Student: An aromatic pair, led by a phenylalanine with a tryptophan beside it, marks this site on a bacterial Nudix hydrolase domain-containing protein.

The target sequence is: MVNKSAGILLFRVNADVAEVLIAHPGGPFWVRKDDGAWSIVKGEFTEAEDPWAAAQREFREEVGIEVPAGNPIELGTVTQRGGKIVTAFGIESDLDVSTAMSNTFEIEWPPKSGKMQSFPEVDRIEWFPVPLARTKLLAAQHPFLDAVEAFVESR

The starting 72-residue minibinder is: MSEEEVEELYRLVEEDREYFAEVVAEAYGSKSRKLREKLMELGDELLIDIIREVFRQVPEAMERVRRELRRR

Folding the sequences together gives this model.
């Protein structure tokens, strides 16, 4: 069974530089991991769900803000390690993320303590100019940045 | 871990990332599907770094992986 995810990559142009909104995973495993650890806001869905519907649902869950209005642009599909297929949609928008609130997950922390602790699934969500986003974003997702830049250049 | 075991770990990470997501989930009592998803999608270097941290904190996870490496 092919594992599928869909996501939204917001983008904007600020002082002639394309910027994108990407997310850092929360929890103790990622607290000291930065370069290459960021992702577009995305999540898994089943064949019964439309990819765009899934992308919007995941954005609301992980960001806690409504998906901005606008016509989505298809940014394409990539295959990540393990065969996961990720489809991305772009929306040109200038979203204020200061009120973003992520859903949470629980792990036993410290290990063997018997204490379950809650951590946000996304602990940071930030706008980056595309050159910097290339250092932050999972390498398999870099084609989405290329698609944003191509769109911006063509319009 | 020995240099040979580290090399085998890299190979296993490339071949079966889901196994390591389960090792981490079991070690920390997590049932989060999104945690598993995030672990499975990382680049190999970052995943290996996390696995080594797990081994330091939960030594039985390391022994579980050593047994699996010998089986494969």
């Amino acid at each position: 069974m092919v594992n599928k995810s869909a996501g939204i990559l917001l983008f904007r142009v600020n002082a002639d530089v394309a910027e994108v909104l990407i997310a850092h995973p929360g929890g103790p495993f990622w607290v000291r991991k930065d370069d290459g650890a960021w992702s577009i806001v995305k999540g898994e869905f089943t064949e019964a769900e439309d990819p765009w519907a899934a992308a919007q649902r995941e954005f609301r869950e992980e960001v806690g803000i409504e998906v901005p209005a606008g016509n989505p642009i298809e940014l394409g599909t990539v295959t990540q390690r393990g065969g996961k297929i990720v489809t991305a949609f772009g929306i040109e928008s200038d979203l204020d993320v200061s009120t973003a609130m992520s859903n949470t997950f629980e792990i036993e922390w410290p290990p063997k303590s018997g204490k379950m602790q809650s951590f946000p699934e996304v602990d940071r969500i930030e706008w980056f100019p595309v050159p910097l986003a290339r250092t932050k974003l999972l390498a398999a997702q870099h084609p989405f940045l290329d698609a944003v830049e191509a769109f911006v250049e063509s319009r | 871990m020995s240099e040979e075991e580290v090399e085998e770990l890299y190979r296993l990470v490339e071949e079966d990332r889901e196994y390591f997501a389960e090792v981490v989930a079991e070690a920390y009592g997590s049932k989060s599907r999104k945690l598993r998803e995030k672990l499975m999608e990382l680049g190999d270097e970052l995943l290996i770094d996390i696995i080594r941290e797990v081994f330091r904190q939960v030594p039985e996870a390391m022994e579980r992986v050593r047994r699996e490496l010998r089986r494969r």

Tutor: Those are target Phe29 and Trp30. Every structure and binding effect here is computed, with nothing measured. Each design mutates the best binder so far, called the template.

Student: Binder Glu37 hydrogen-bonds to target Ser5 and forms salt bridges with Lys42 and Lys84. I can only afford designs that improve binding. Does E37S qualify?

Tutor: It doesn't; predicted binding is flat, so the template stays. The model cannot place this design reliably, leaving the result unexplained.

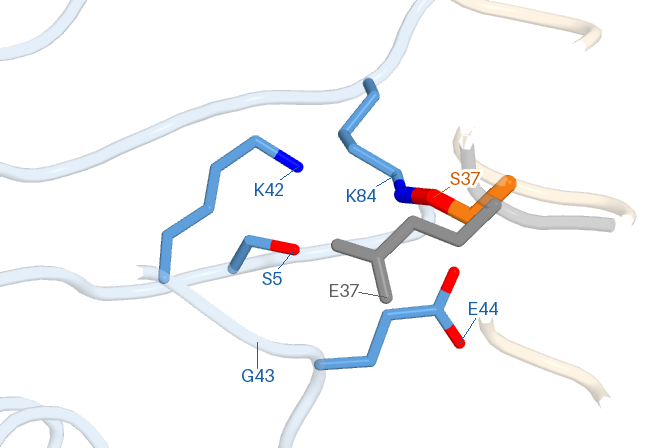
E37S, with the old side chain gray, the new one orange, and target Ser5, Lys42, Glu44 and Lys84 blue. Here and below, any dashes link polar atoms that lie close in one sampled model; the discussion ignores those that don't recur across predictions.

Student: Binder Ile50 rests against target Phe29 and Lys33. Following I50V, how does the design compare with the template?

Tutor: It is predicted to bind worse. Its pose is uncertain, but the shorter valine may cover Phe29 less well.

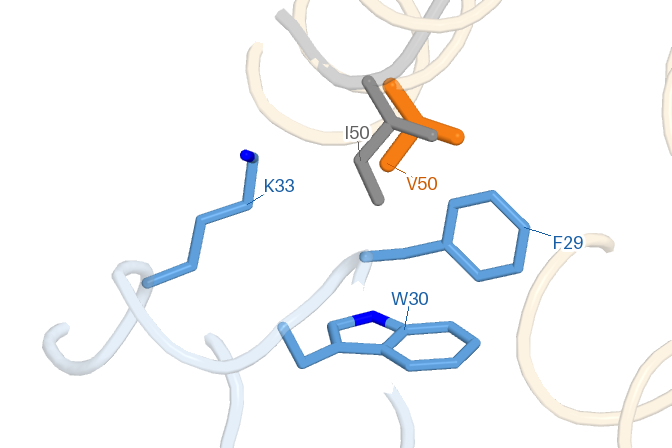
I50V beside target Phe29, Trp30 and Lys33.

Student: G29Y/I50D changes that isoleucine along with binder Gly29, which grazes target Met116. How would engagement change?

Tutor: It weakens in the prediction, with no dependable pose. A charge against Phe29 could be costly, though either mutation may be responsible.

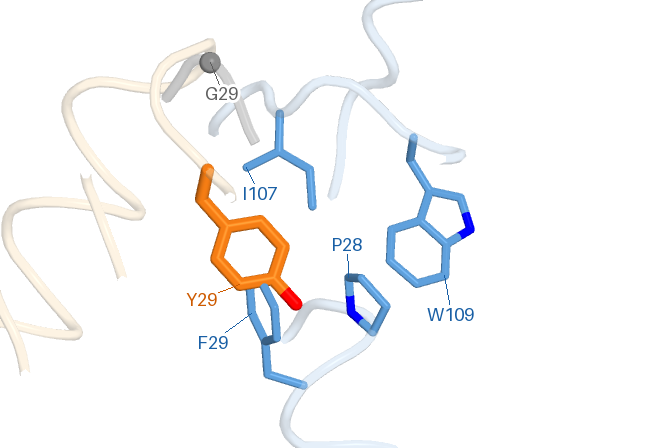
G29Y laid onto the earlier pose, with target Pro28, Phe29, Ile107 and Trp109.

Student: Binder Asp49 just reaches target Lys33, while binder Glu53 forms a salt bridge with it. Is D49E/E53S worth my budget?

Tutor: No, predicted binding goes down. The geometry is unresolved; losing that bridge is plausible as a cause, but the mutations aren't separated.

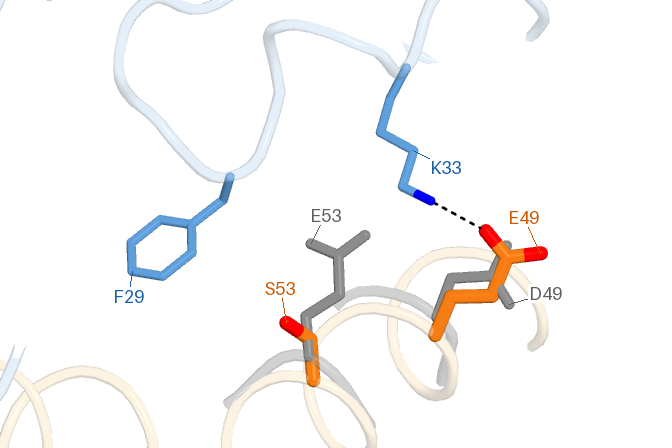
D49E/E53S near target Phe29 and Lys33.

Student: Binder Glu41 pairs with target Lys42, hydrogen-bonds to Gln80 and touches Leu138. How does E41R compare?

Tutor: It is expected to bind worse than the template. No trustworthy pose emerges, but arginine would probably face repulsion from Lys42.

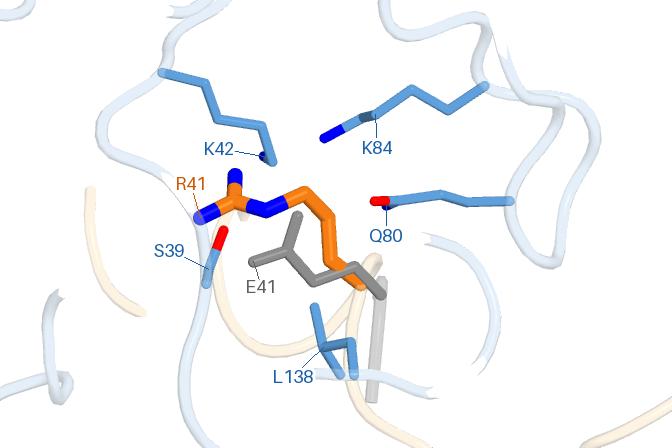
E41R laid onto the earlier pose, with target Lys42, Gln80, Lys84 and Leu138.

Student: Binder Lys38 lies against target Pro25 and Trp30 and hydrogen-bonds to the Glu121 backbone. What would G29M/K38I, which also replaces the glycine near target Met116, do to engagement?

Tutor: Modelled engagement weakens, and the placement is unclear. Isoleucine cannot make that side-chain hydrogen bond, although the methionine may also contribute.

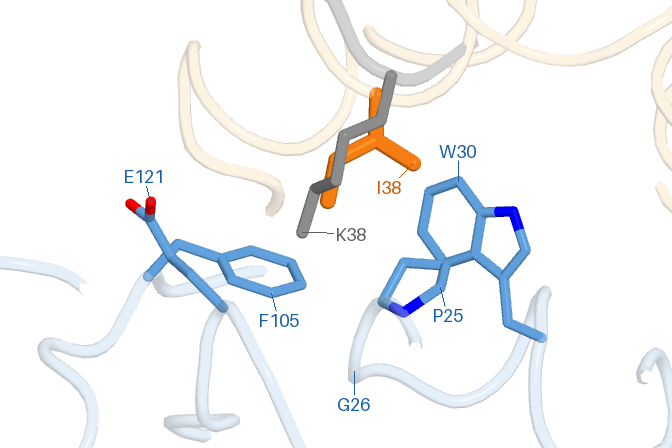
K38I laid onto the earlier pose, with target Pro25, Trp30, Phe105 and Glu121.

Student: Binder Leu46 sits against Gly36 and Ala37 in a target loop. Does L46D qualify as an improvement?

Tutor: It does; predicted binding rises greatly, and this becomes the template. Asp46, in the binder's fourth helix, forms a salt bridge with target Lys33, and binder Leu42 now reaches target Trp30. An acid apparently suits this lysine-bearing loop better than a hydrophobic group.

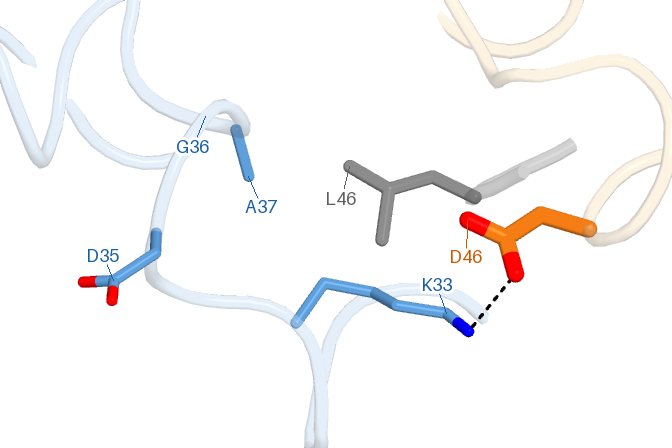
L46D with target Lys33, Asp35, Gly36 and Ala37.

Student: Binder Gly29, in a loop, still only brushes target Met116. How does G29R compare with the new template?

Tutor: It is predicted to bind better and is carried forward. Arg29 lies along target Glu108 and forms a salt bridge with it. The long, positive side chain likely helps by reaching an acid that glycine cannot.

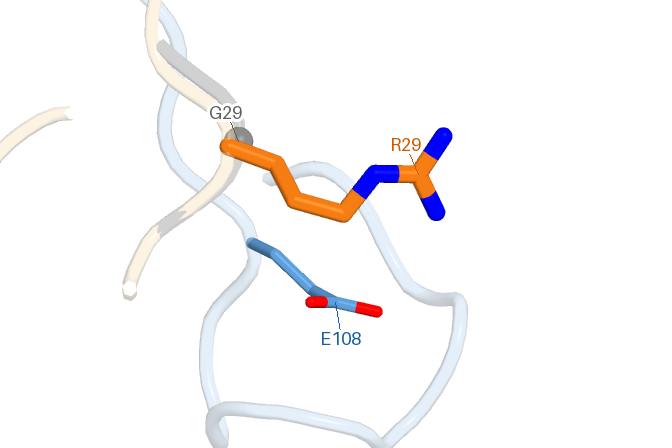
G29R beside target Glu108.

Student: Binder Tyr28 nestles among target Phe29, Ile107, Trp109 and Pro111, with a backbone hydrogen bond to Glu108. How would Y28F change engagement?

Tutor: It weakens computed engagement. Phenylalanine keeps all those contacts, so they don't explain the loss. The hydroxyl seems to matter for some other reason.

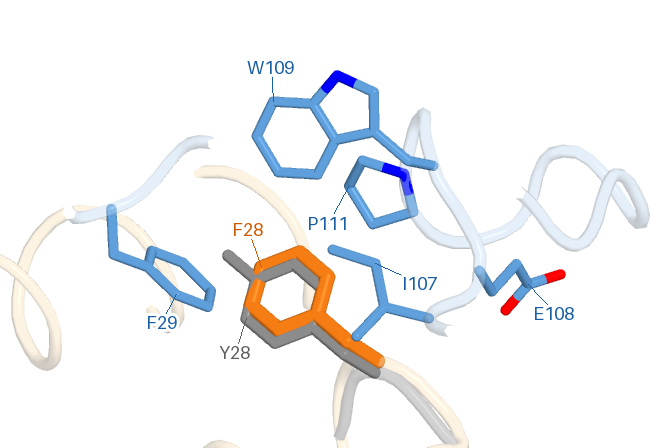
Y28F among target Phe29, Ile107, Glu108, Trp109 and Pro111.

Student: Y28F/L35V combines that mutation with one at binder Leu35, which touches target Phe29, Trp30 and Phe105. Does it earn a place in my budget?

Tutor: No, predicted binding falls sharply, and no pose is reliable. The drop exceeds that of Y28F alone, suggesting that short, branched valine fits this aromatic cluster poorly.

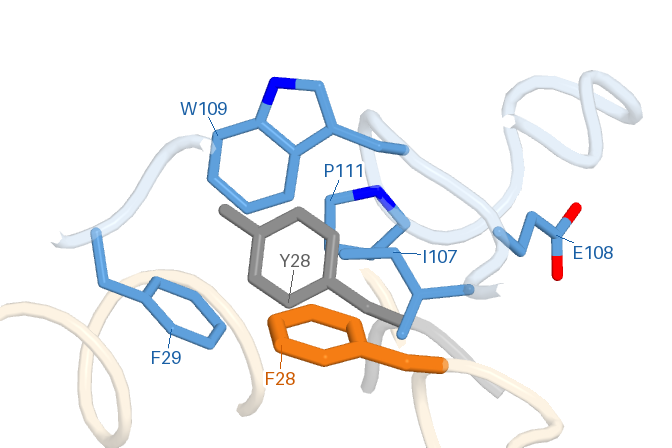
Y28F from the double mutant, with target Phe29, Ile107, Trp109 and Pro111.

Student: Binder Asp46 pairs with target Lys33. Following D46N, how does binding compare?

Tutor: It is predicted to be far worse. Asn46 still touches Lys33 but loses the salt bridge, which passes to binder Asp49. Since asparagine is similar in size, the charge at position 46 is probably what counts.

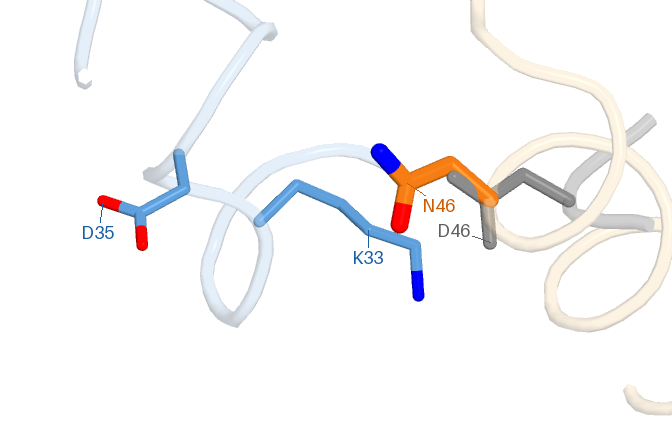
D46N near target Lys33 and Asp35.

Student: What would E41L do to engagement, given binder Glu41's bonds to target Lys42 and Gln80?

Tutor: Predicted engagement is about unchanged, and the template stays. Leu41 settles against target Gln80 and Leu138, perhaps trading polar bonds for comparable packing. That suggests arginine's trouble here goes beyond losing the acid.

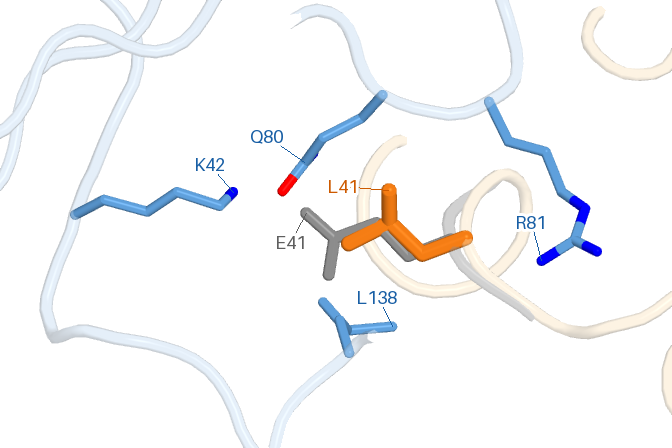
E41L with target Lys42, Gln80, Arg81 and Leu138.

Student: Binder Leu39 leans on target Trp30. Does L39M qualify for my budget?

Tutor: It doesn't; computed binding drops steeply. Met39 touches both target Phe29 and Trp30, but binder Leu35 loses target Phe105 and binder Leu42 loses Trp30. Methionine may unsettle the packing around it.

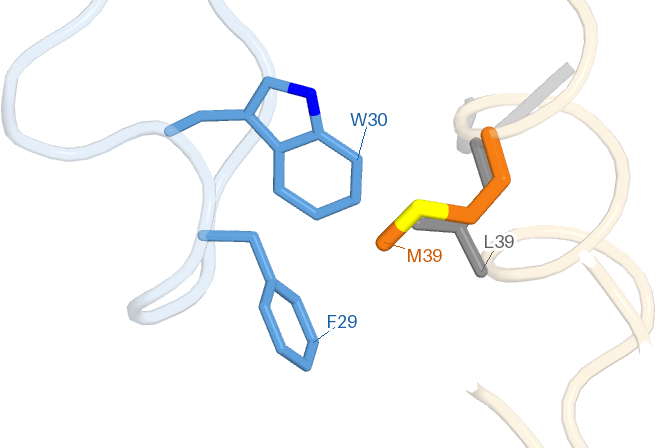
L39M against target Phe29 and Trp30.

Student: Binder Arg17 touches the like-charged target Arg81. Binder Ser30 hydrogen-bonds to the target's Glu106 backbone and contacts Ile107. How does R17T/S30F compare?

Tutor: It binds worse in the prediction. Thr17 hydrogen-bonds to Arg81 and binder Phe30 meets target Phe29 and Ile107, but the serine's bond disappears and binder Tyr28 loses Ile107. The new ring may crowd the tyrosine, though neither mutation is tested alone.

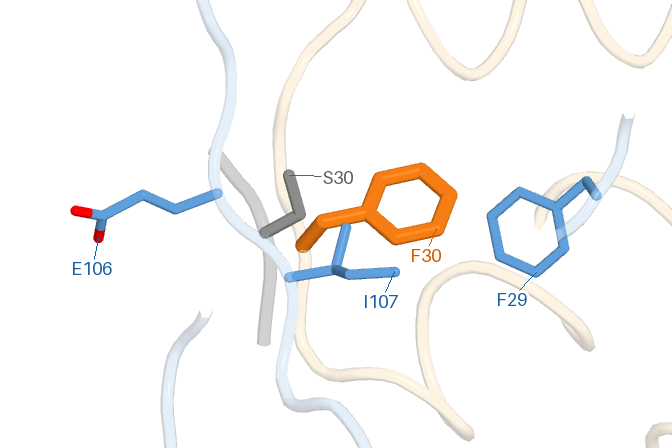
S30F with target Phe29, Glu106 and Ile107.

Student: Binder Lys38 contacts target Pro25 and Trp30 and the backbones of Gly26 and Glu121; binder Gly43 skims target Arg81. How would K38R/G43S change engagement?

Tutor: It strengthens predicted engagement, and both mutations join the template. Arg38 keeps those contacts except the Gly26 bond, while Ser43 remains marginal. Binder Glu37 regains a hydrogen bond to target Ser5 and closes against Lys84. The third helix may sit better, but neither mutation can take sole credit.

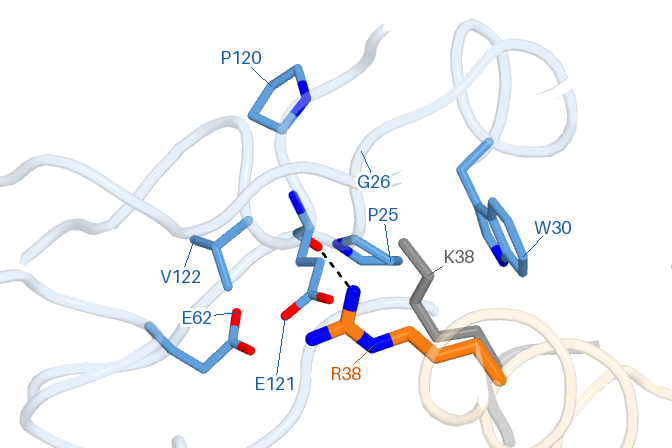
K38R with target Pro25, Gly26, Trp30, Glu62 and Glu121.

Student: Binder Arg33 forms a salt bridge with target Glu44. Is R33A an improvement worth paying for?

Tutor: No, expected binding is flat, so arginine stays. Alanine makes no lasting target contact, which suggests the bridge adds little.

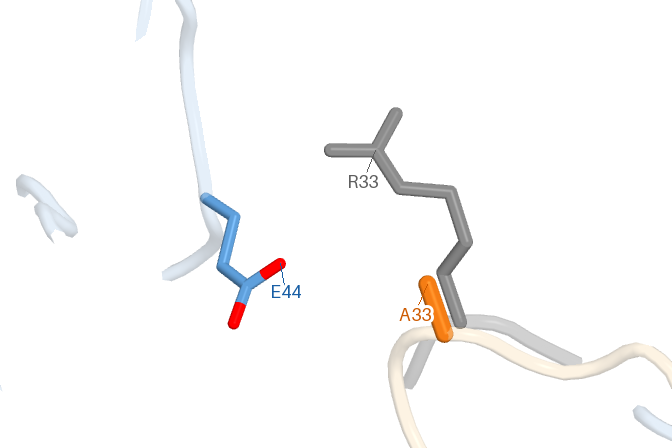
R33A near target Glu44.

Student: Binder Ile48 has no stable target contact, and binder Val58 touches target Lys112. How does I48K/V58F compare with the template?

Tutor: It is predicted to bind better and becomes the template. Lys48 stays off the interface, while Phe58 spans target Pro111 and Lys112. Binder Glu14 and Asp44 gain salt bridges to target Arg81, though binder Glu60 loses its bridge to Lys112. Broader coverage of that target loop may help, but the two mutations' contributions are unresolved.

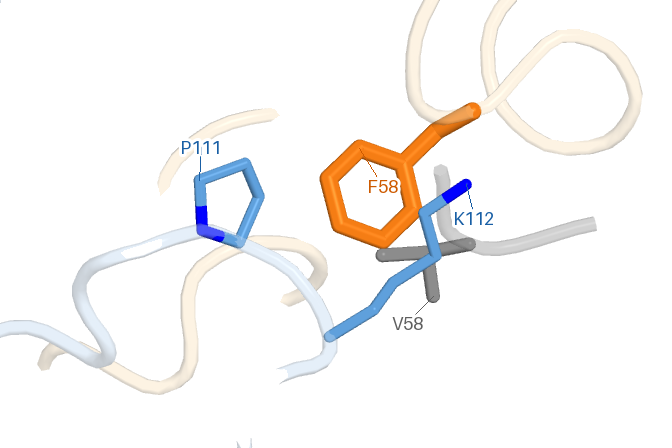
V58F beside target Pro111 and Lys112.

Student: Binder Glu18 and Ala27 make only glancing contact with target Asn3 and Glu108, respectively. How would E18H/A27L affect engagement?

Tutor: Modelled engagement is essentially unchanged, so neither is kept. His18 has no persistent partner and Leu27 hardly reaches Glu108; both are probably too peripheral to matter much.

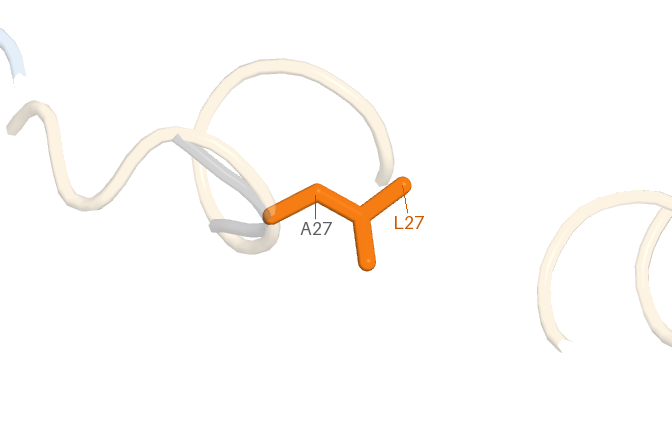
A27L, with no target residue close enough to be drawn.

Student: Which design is best overall?

Tutor: The one carrying G29R/K38R/G43S/L46D/I48K/V58F. Its interface is confidently modelled, and it is predicted to bind far better than the start.

Its sequence is: MSEEEVEELYRLVEEDREYFAEVVAEAYRSKSRKLRERLMELSDEDLKDIIREVFRQFPEAMERVRRELRRR

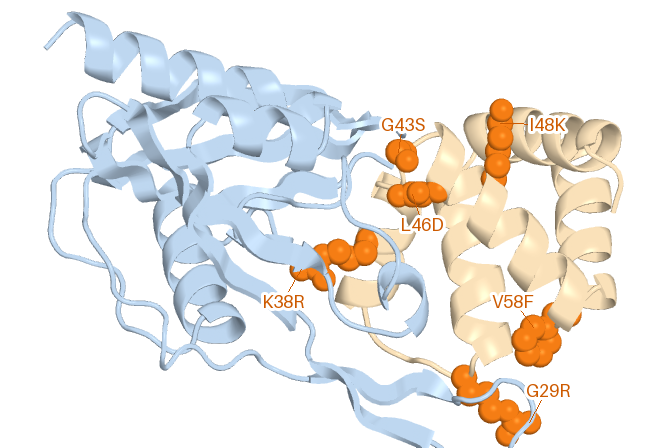
The final complex, with the target pale blue, the binder pale orange and side chains that differ from the start as orange spheres.

Student: So what does this target want from a binder?

Tutor: The predictions favor a closely fitted hydrophobic core with complementary charges around it. Binder Tyr28, Leu35, Leu39 and Ile50 cover the patch around target Phe29 and Trp30, where even conservative replacements fare worse.

The clearest predicted gains come from an acid at binder position 46 near target Lys33 and an arginine at position 29 facing target Glu108. In the final model Asp46 still touches Lys33, although binder Asp49 makes the salt bridge. Binder Arg38, against target Trp30, and Phe58, over target Pro111, are favored too, but only as parts of paired mutations.

The predictions argue against neutralizing binder Asp46, putting a positive charge at position 41 near target Lys42, or removing the Tyr28 hydroxyl. Less directly, they favor keeping binder Ser30 small and polar. Binder positions 33, 37 and 41 can each lose a salt bridge at little predicted cost, so a contact's presence alone doesn't establish its value.